# Designing a minibinder against a nuclear transport factor 2 family protein

This site posed the problem of covering an extended, largely nonpolar surface that was interrupted by histidines, asparagines and positively charged arginines. A binder had to fit against the oily side chains while leaving the polar groups with suitable partners. The target was a nuclear transport factor 2 family protein from Paraglaciecola. All structures and binding outcomes described here were computed, and none was measured.

Target sequence: MNSNKIEHFVSVYQNLNKDNLALLKDIYHHDVVFIDPMHKVDGIKDLEQYFSHLYSNVQSITFNIDESIEIADKGFLYWTMIYCHPYLNGGKPINVTGHSRLTFKNGWVIFHQDYVDTNAMIFEYIPVIGRLIKHLKKRASK

Starting design: NGEEEALEKELRELIAAAYALSRRYAMIVLFSDGADEEELRAIEEVQEKILARVIEVFEELDEVRAQ

The predicted pose of the binder on its target:
């Protein structure tokens, strides 16, 4: 059972929606630390609120775990996220890739860090600022 | 030169401000209890002014550096 910790995590994580976020307690340790480029979240209660806000605010969100690797108490996920929000990208789907580093304790994730380009995830799709970011990228590349 | 340095400093400040406002926009839209349309519109208006000035600063830098 504990030798397939990442498979359990992936099976629950990919099926999360705004109505089943109680399942976070099945995969995360109560003292979890969750980090992404926008946030640091300490503890399962604050993590549930973080997910509740995100999943309630988007029109749709899907995580596809393209690859997962488990080594001892560490997990590594490579994923594609697709989401829609009316105020971003004109409401059209946003597709971005990223990866996660996990640490397990007794079968639960106690540390989760997401690595993703926030410009590609969010900022390029915000009105006005998206044009600025694209302009800067073009100057930096030539 | 002093003109080039002043323009570069302004550019860094403009970009920092644009990203700070972008984080706030994202926090409102994705990570809070509801959209404040008035605040979102205000952010967009400031971003338009920042974008316009960034383009001008790049044009001025290009002219200074071409000398």
């Amino acid at each position: 059972m504990n030798s397939n910790k990442i498979e359990h995590f992936v099976s629950v994580y990919q099926n999360l929606n705004k109505d089943n976020l109680a399942l976070l307690k099945d995969i995360y340790h109560h003292d979890v630390v969750f980090i992404d480029p926008m946030h640091k979240v300490d503890g399962i209660k604050d993590l549930e609120q973080y997910f509740s806000h995100l999943y309630s605010n988007v029109q749709s969100i899907t995580f596809n775990i393209d690859e997962s690797i488990e080594i001892a108490d560490k997990g590594f996920l490579y994923w594609t996220m697709i989401y829609c929000h009316p105020y971003l990208n004109g409401g059209k789907p946003i597709n971005v890739t990223g990866h996660s580093r996990l640490t397990f304790k007794n079968g639960w994730v106690i540390f989760h860090q997401d690595y993703v380009d926030t410009n590609a995830m969010i900022f390029e799709y915000i009105p006005v600022i998206g044009r600025l970011i694209k302009h800067l990228k073009k100057r930096a590349s030539k | 030169n002093g003109e080039e340095e002043a323009l570069e400093k302004e550019l860094r400040e403009l970009i920092a401000a644009a990203y700070a406002l972008s984080r706030r926009y994202a926090m409102i839209v994705l990570f809070s209890d509801g959209a404040d349309e008035e605040e979102l519109r205000a952010i967009e208006e400031v971003q338009e002014k920042i974008l316009a000035r960034v383009i001008e600063v790049f044009e001025e830098l290009d002219e200074v550096r071409a000398q």

The 67-residue binder presented two helices and the loop joining them. Each trial made substitutions in the best design so far, called the reference, and was compared with it.

## Trial 1: V29A and F31L

With V29A in helix 1 and F31L in the loop, the modelled interface deteriorated. Binder Val29 had rested against target His85, Tyr87 and Leu88, whereas alanine kept only the backbone hydrogen bond to His85. Leu31 still met target Tyr50 and Leu54 but lost the contact that phenylalanine had made with His39. Both substitutions removed nonpolar bulk, a likely cause, though their shares could not be separated.

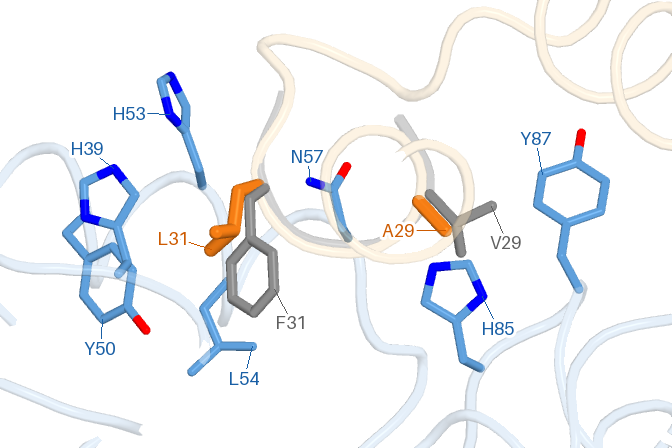
V29A and F31L near target His39, Tyr50, His85 and Tyr87, with old side chains in gray, new ones in orange and target residues in blue. Only one of the repeated predictions is pictured each time, with dashes for its possible hydrogen bonds; the text follows the consensus of the predictions, so the two can differ.

## Trial 2: M27E

The helix 1 substitution M27E improved the modelled interface. Methionine had simply lain against target His39, while glutamate kept that contact and added a hydrogen bond. A carboxylate is a good acceptor for a histidine NH, which plausibly explained the gain. Binder Phe31 also came into contact with target Met38. This design became the reference.

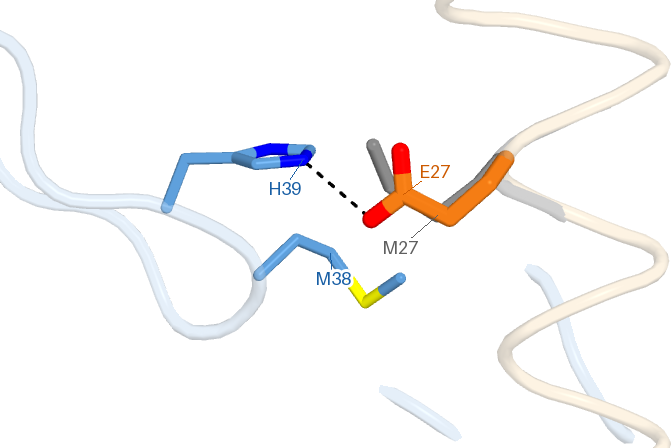
M27E beside target Met38 and His39.

## Trial 3: F31R

Placing F31R in the loop made the modelled interface deteriorate sharply. The phenyl ring had nestled among target Met38, His39 and Tyr50, with its backbone hydrogen-bonded to His53. Arginine gave up all of this and only grazed Asn57, and binder Arg23 lost its hold on Met38. A flexible, charged side chain appeared to be a poor match for this largely nonpolar patch.

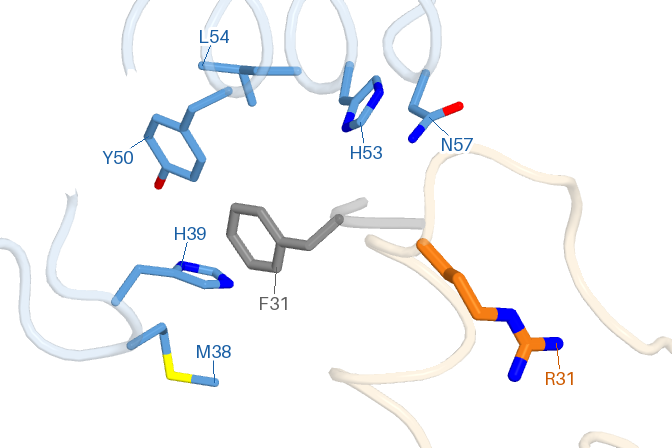
F31R with target Met38, His39, Tyr50, His53 and Asn57.

## Trial 4: A26R and F31V

A large deterioration of the modelled interface followed A26R in helix 1 and F31V in the loop. Binder Ala26 had only brushed the target, and arginine pressed against Met38 and Ile122, bringing a charge to nonpolar neighbours. Val31 retained the backbone hydrogen bond to target His53 but none of the ring's packing. Binder Arg23 also lost its hydrogen bond to the Met38 backbone. Either substitution, or both, could have been responsible.

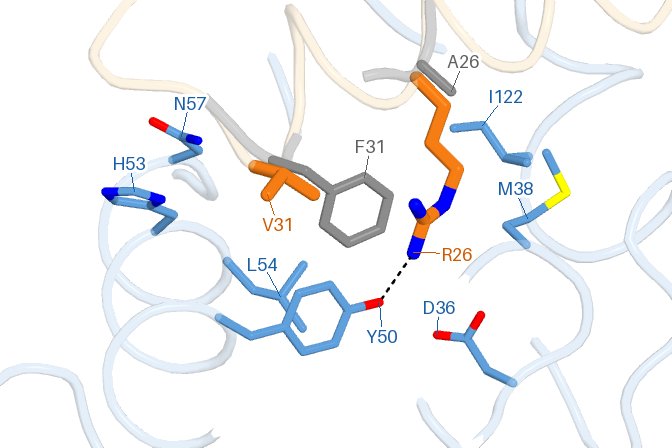
A26R and F31V near target Met38, Tyr50, His53 and Ile122.

## Trial 5: F58E

F58E, in helix 2, left the modelled interface essentially unchanged. Phenylalanine had contacted target His135, Leu136 and Arg139. Glutamate let go of Leu136, stayed against the other two and formed a hydrogen bond to His135. The polar gain may have offset the lost nonpolar contact, and the reference kept Phe58.

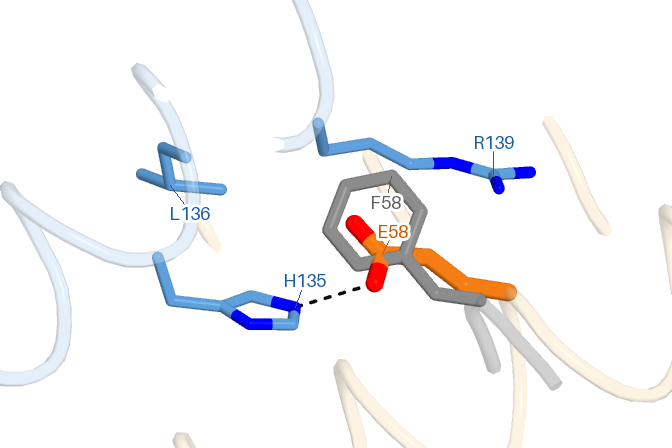
F58E beside target His135, Leu136 and Arg139.

## Trial 6: S32P

The modelled interface deteriorated when the loop received S32P. The backbone of binder Ser32 had formed a hydrogen bond with target Asn57, which proline merely leaned against. Its neighbours, Phe31 and Asp33, both lost their hydrogen bonds to target His53. Proline lacks a backbone NH and restricts the chain, so it probably disturbed the loop geometry that these bonds required.

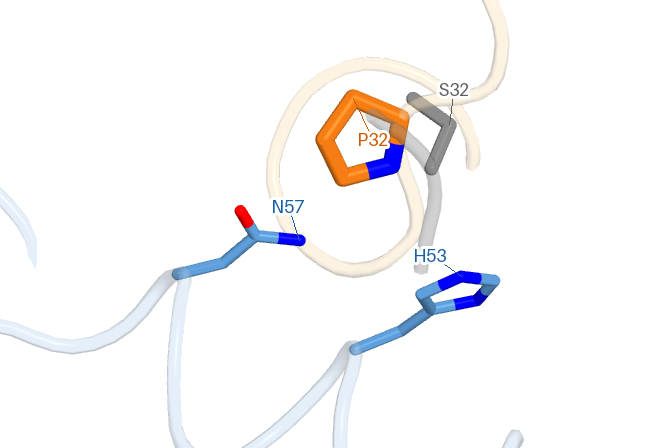
S32P next to target His53 and Asn57.

## Trial 7: E27Y and L51V

Combining E27Y in helix 1 with L51V in helix 2 caused the modelled interface to deteriorate. Tyr27 found no lasting contact, forfeiting the glutamate's hydrogen bond to target His39. Binder Leu51 had spanned target Val128, Arg131 and Leu132, but the shorter valine reached only Leu132. Each loss was a plausible contributor, and neither was tested alone.

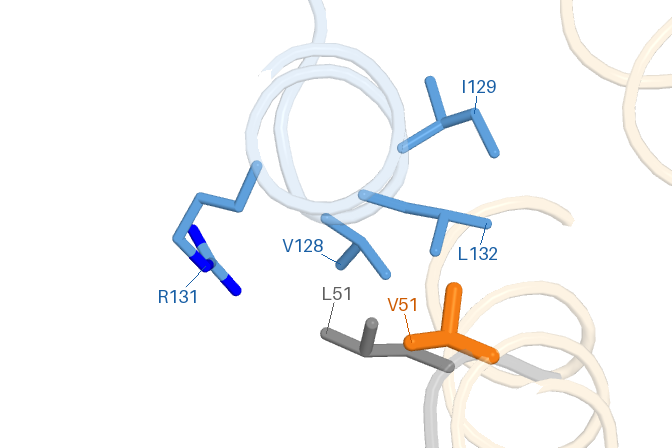
L51V with target Val128, Ile129, Arg131 and Leu132.

## Trial 8: F31L and E48D

Under F31L in the loop and E48D in helix 2, the modelled interface deteriorated. Asp48 preserved the glutamate's salt bridge to target Arg131 and its contact with Val128. Leu31 touched target His39, Tyr50, His53 and Leu54 but not Met38, and adjacent binder Leu30 slipped away from His85 and Leu88. Together with the earlier replacements of Phe31, this suggested that the ring helped seat the loop, although a cost from E48D could not be excluded.

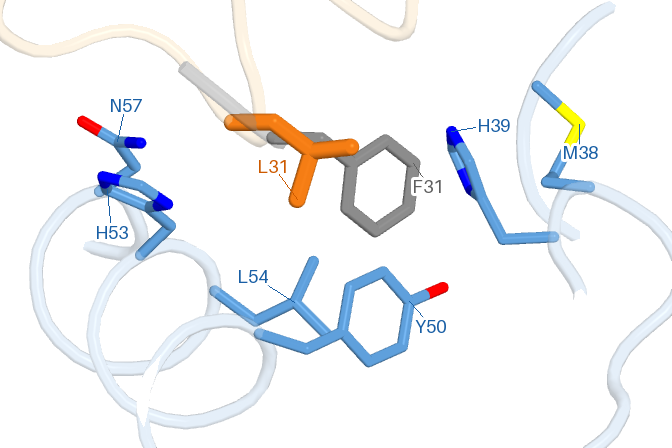
F31L among target Met38, His39, Tyr50, His53 and Leu54.

## Trial 9: D62Q

D62Q, toward the end of helix 2, led to a deterioration of the modelled interface. Aspartate had formed a salt bridge with target Arg139, while neutral glutamine hardly reached it. On helix 1, binder Ile15 lost target Leu136 and Tyr19 lost its hydrogen bond to Asn119. The charge pair may therefore have helped hold this end of the binder in place.

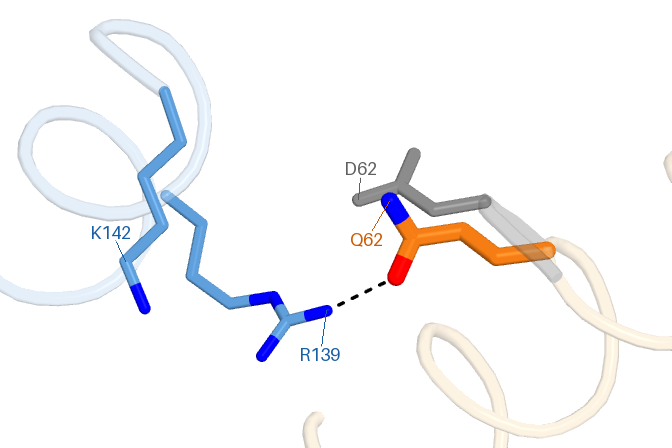
D62Q near target Arg139 and Lys142.

## Trial 10: S32G and L51F

The modelled interface held about level with S32G in the loop and L51F in helix 2. Glycine kept the backbone hydrogen bond to target Asn57, which needed no serine side chain. Phe51 lay against target Arg131 and Leu132 but lacked the leucine's contact with Val128. The substitutions could each have been neutral or could have cancelled, and the reference stayed as it was.

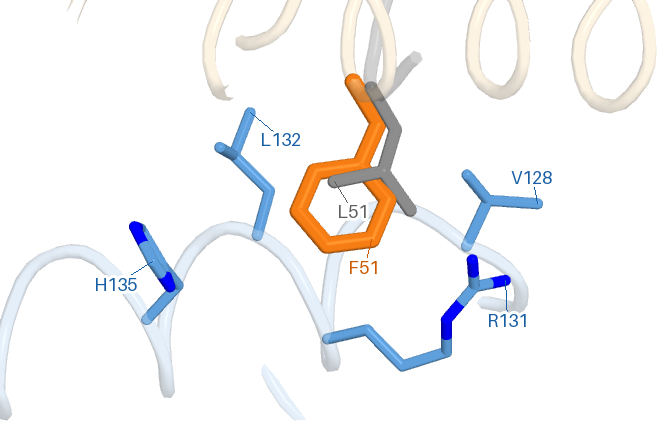
L51F with target Val128, Arg131, Leu132 and His135.

## Trial 11: S22G and F58E

Pairing S22G in helix 1 with F58E in helix 2 improved the modelled interface. Binder Ser22 had touched target Ile129. Glycine made only glancing contacts there, and binder Ala18 now settled against Ile129. Glu58 traded the phenylalanine's contact with target Leu136 for a hydrogen bond to His135 and a salt bridge to Arg139, while binder Ile55 lost contact with His135.

Because F58E alone had made no clear difference to the same reference, the gain seemed to need S22G, either by itself or in combination. Removing a polar hydroxyl from beside a nonpolar surface may have allowed a better fit. Both substitutions entered the reference.

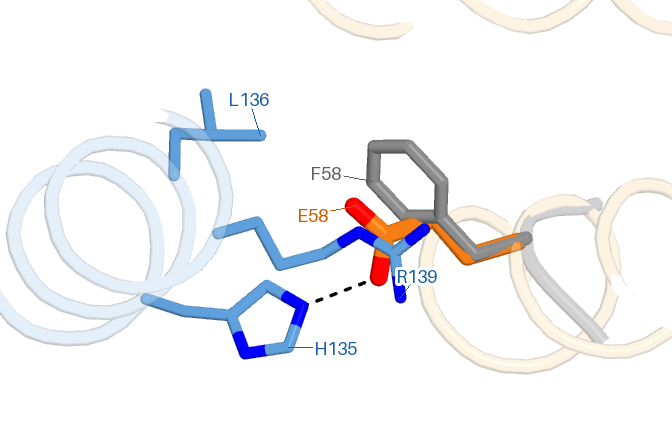
F58E alongside target His135, Leu136 and Arg139.

## Trial 12: L40E and Q47N

After L40E and Q47N, both in helix 2, the modelled interface deteriorated. Residue 40 still met target Tyr87 and residue 47 still met Val128, although binder Val29 lost Leu88. The contacts offered little explanation. A charge beside the tyrosine ring may have been unfavorable, or asparagine may have weakened the helix.

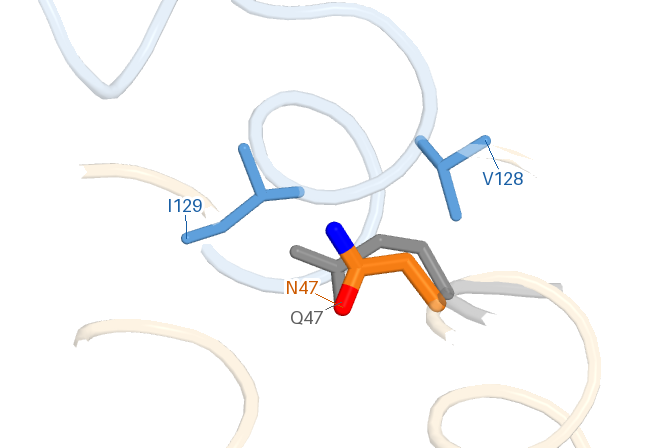
Q47N beside target Val128 and Ile129.

## Trial 13: Y19F and L40Q

Y19F in helix 1, together with L40Q in helix 2, made the modelled interface deteriorate. Binder Tyr19 had hydrogen-bonded to target Asn119 while lying against Phe123 and Ile133. Phenylalanine kept those nonpolar neighbours and added Ile129, but had no hydroxyl to offer Asn119. Gln40 remained against target Tyr87, as leucine had. The missing hydrogen bond was a likely cost, though the more polar residue 40 may also have mattered.

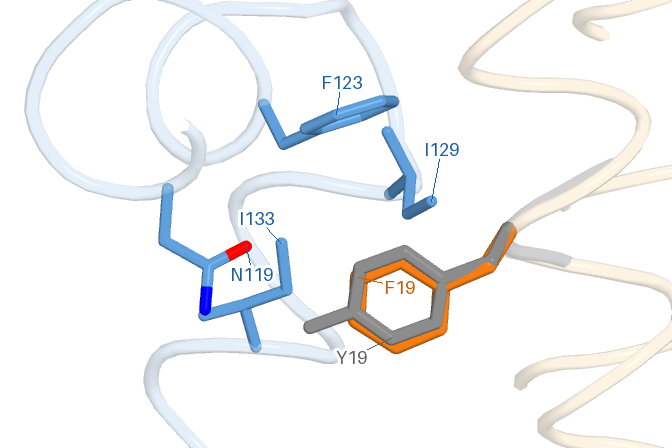
Y19F with target Asn119, Phe123, Ile129 and Ile133.

## Trial 14: V54I and D62E

Two conservative substitutions in helix 2, V54I and D62E, brought a deterioration of the modelled interface. Ile54 touched target Leu132 just as valine had. Glu62, despite keeping the negative charge, lost the salt bridge to target Arg139 and made no stable contact. Read alongside D62Q, this suggested that the short reach of aspartate mattered, although V54I was not tested separately.

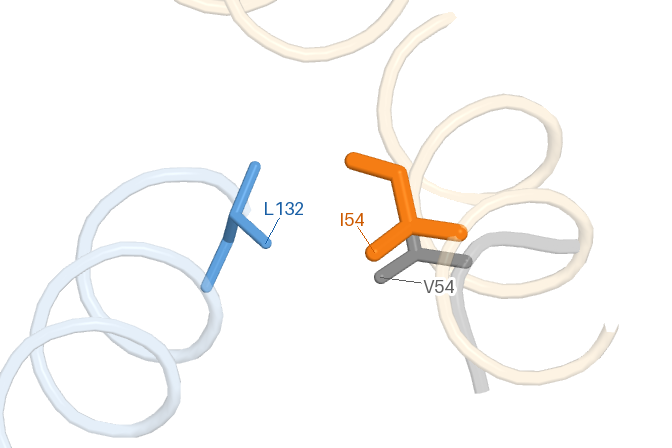
V54I against target Leu132.

## Trial 15: L40M

L40M in helix 2 made no appreciable difference to the modelled interface. Methionine took over the leucine's contact with target Tyr87, consistent with one nonpolar side chain standing in for another of similar size. The reference kept Leu40.

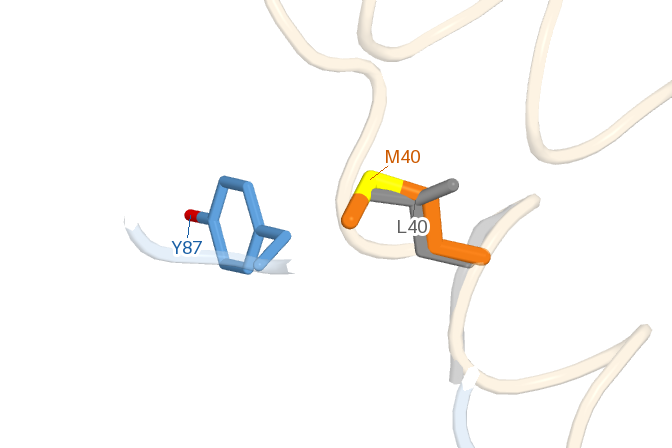
L40M against target Tyr87.

## Trial 16: L51F

On its own, L51F in helix 2 improved the modelled interface. In this reference, binder Leu51 touched only target Leu132. The larger ring extended across Arg131, Leu132 and His135, and binder Ile55 regained its contact with His135. Broader coverage of this target helix probably accounted for the gain. The level result in trial 10 might have reflected the accompanying S32G or the different reference, which still had Ser22 and Phe58. L51F was carried forward.

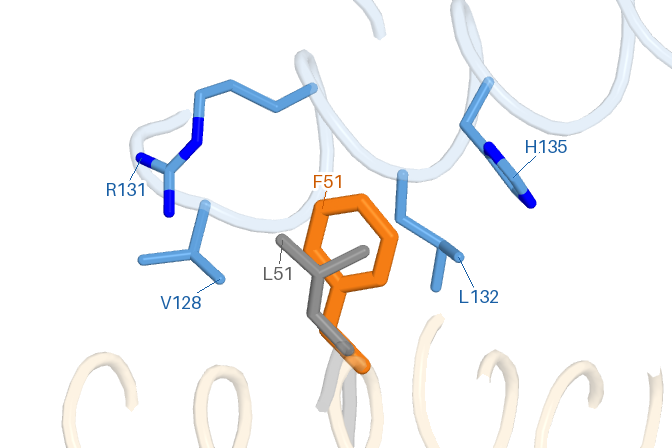
L51F beside target Val128, Arg131, Leu132 and His135.

## The final design

The best design carried S22G, M27E, L51F and F58E. Its modelled interface was greatly improved over that of the starting design and was predicted with confidence.

Final sequence: NGEEEALEKELRELIAAAYALGRRYAEIVLFSDGADEEELRAIEEVQEKIFARVIEVEEELDEVRAQ

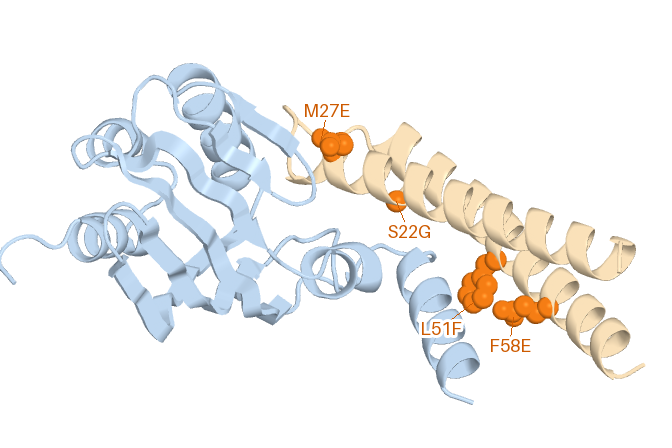
The final complex, with the target in pale blue, the binder in pale orange and the side chains that differ from the start as orange spheres.

## What the target wanted from a binder

The predictions favored nonpolar bulk in and just before the binder's loop. Phe31 sat against target Met38, His39 and Tyr50, while Val29 and Leu30 covered the patch around His85 and Leu88. On helix 2, the preferred arrangement put an aromatic ring at position 51 over target Arg131, Leu132 and His135, and leucine or methionine at position 40 against Tyr87.

Acidic binder residues were favored where they could reach a partner on the target: Glu27 at His39, and the short Asp62 at Arg139. Glu58, which met His135 and Arg139, was part of a predicted gain only when accompanied by Gly22. Keeping Tyr19, with its hydroxyl on target Asn119, also appeared preferable.

The predictions argued most clearly against arginine at binder position 31, proline at 32 and glutamine at 62. Smaller side chains at 29, 31 or 51, arginine at 26, tyrosine at 27, polar residues at 40 and glutamate at 62 also looked best avoided, with less certainty because each was tried only alongside another substitution.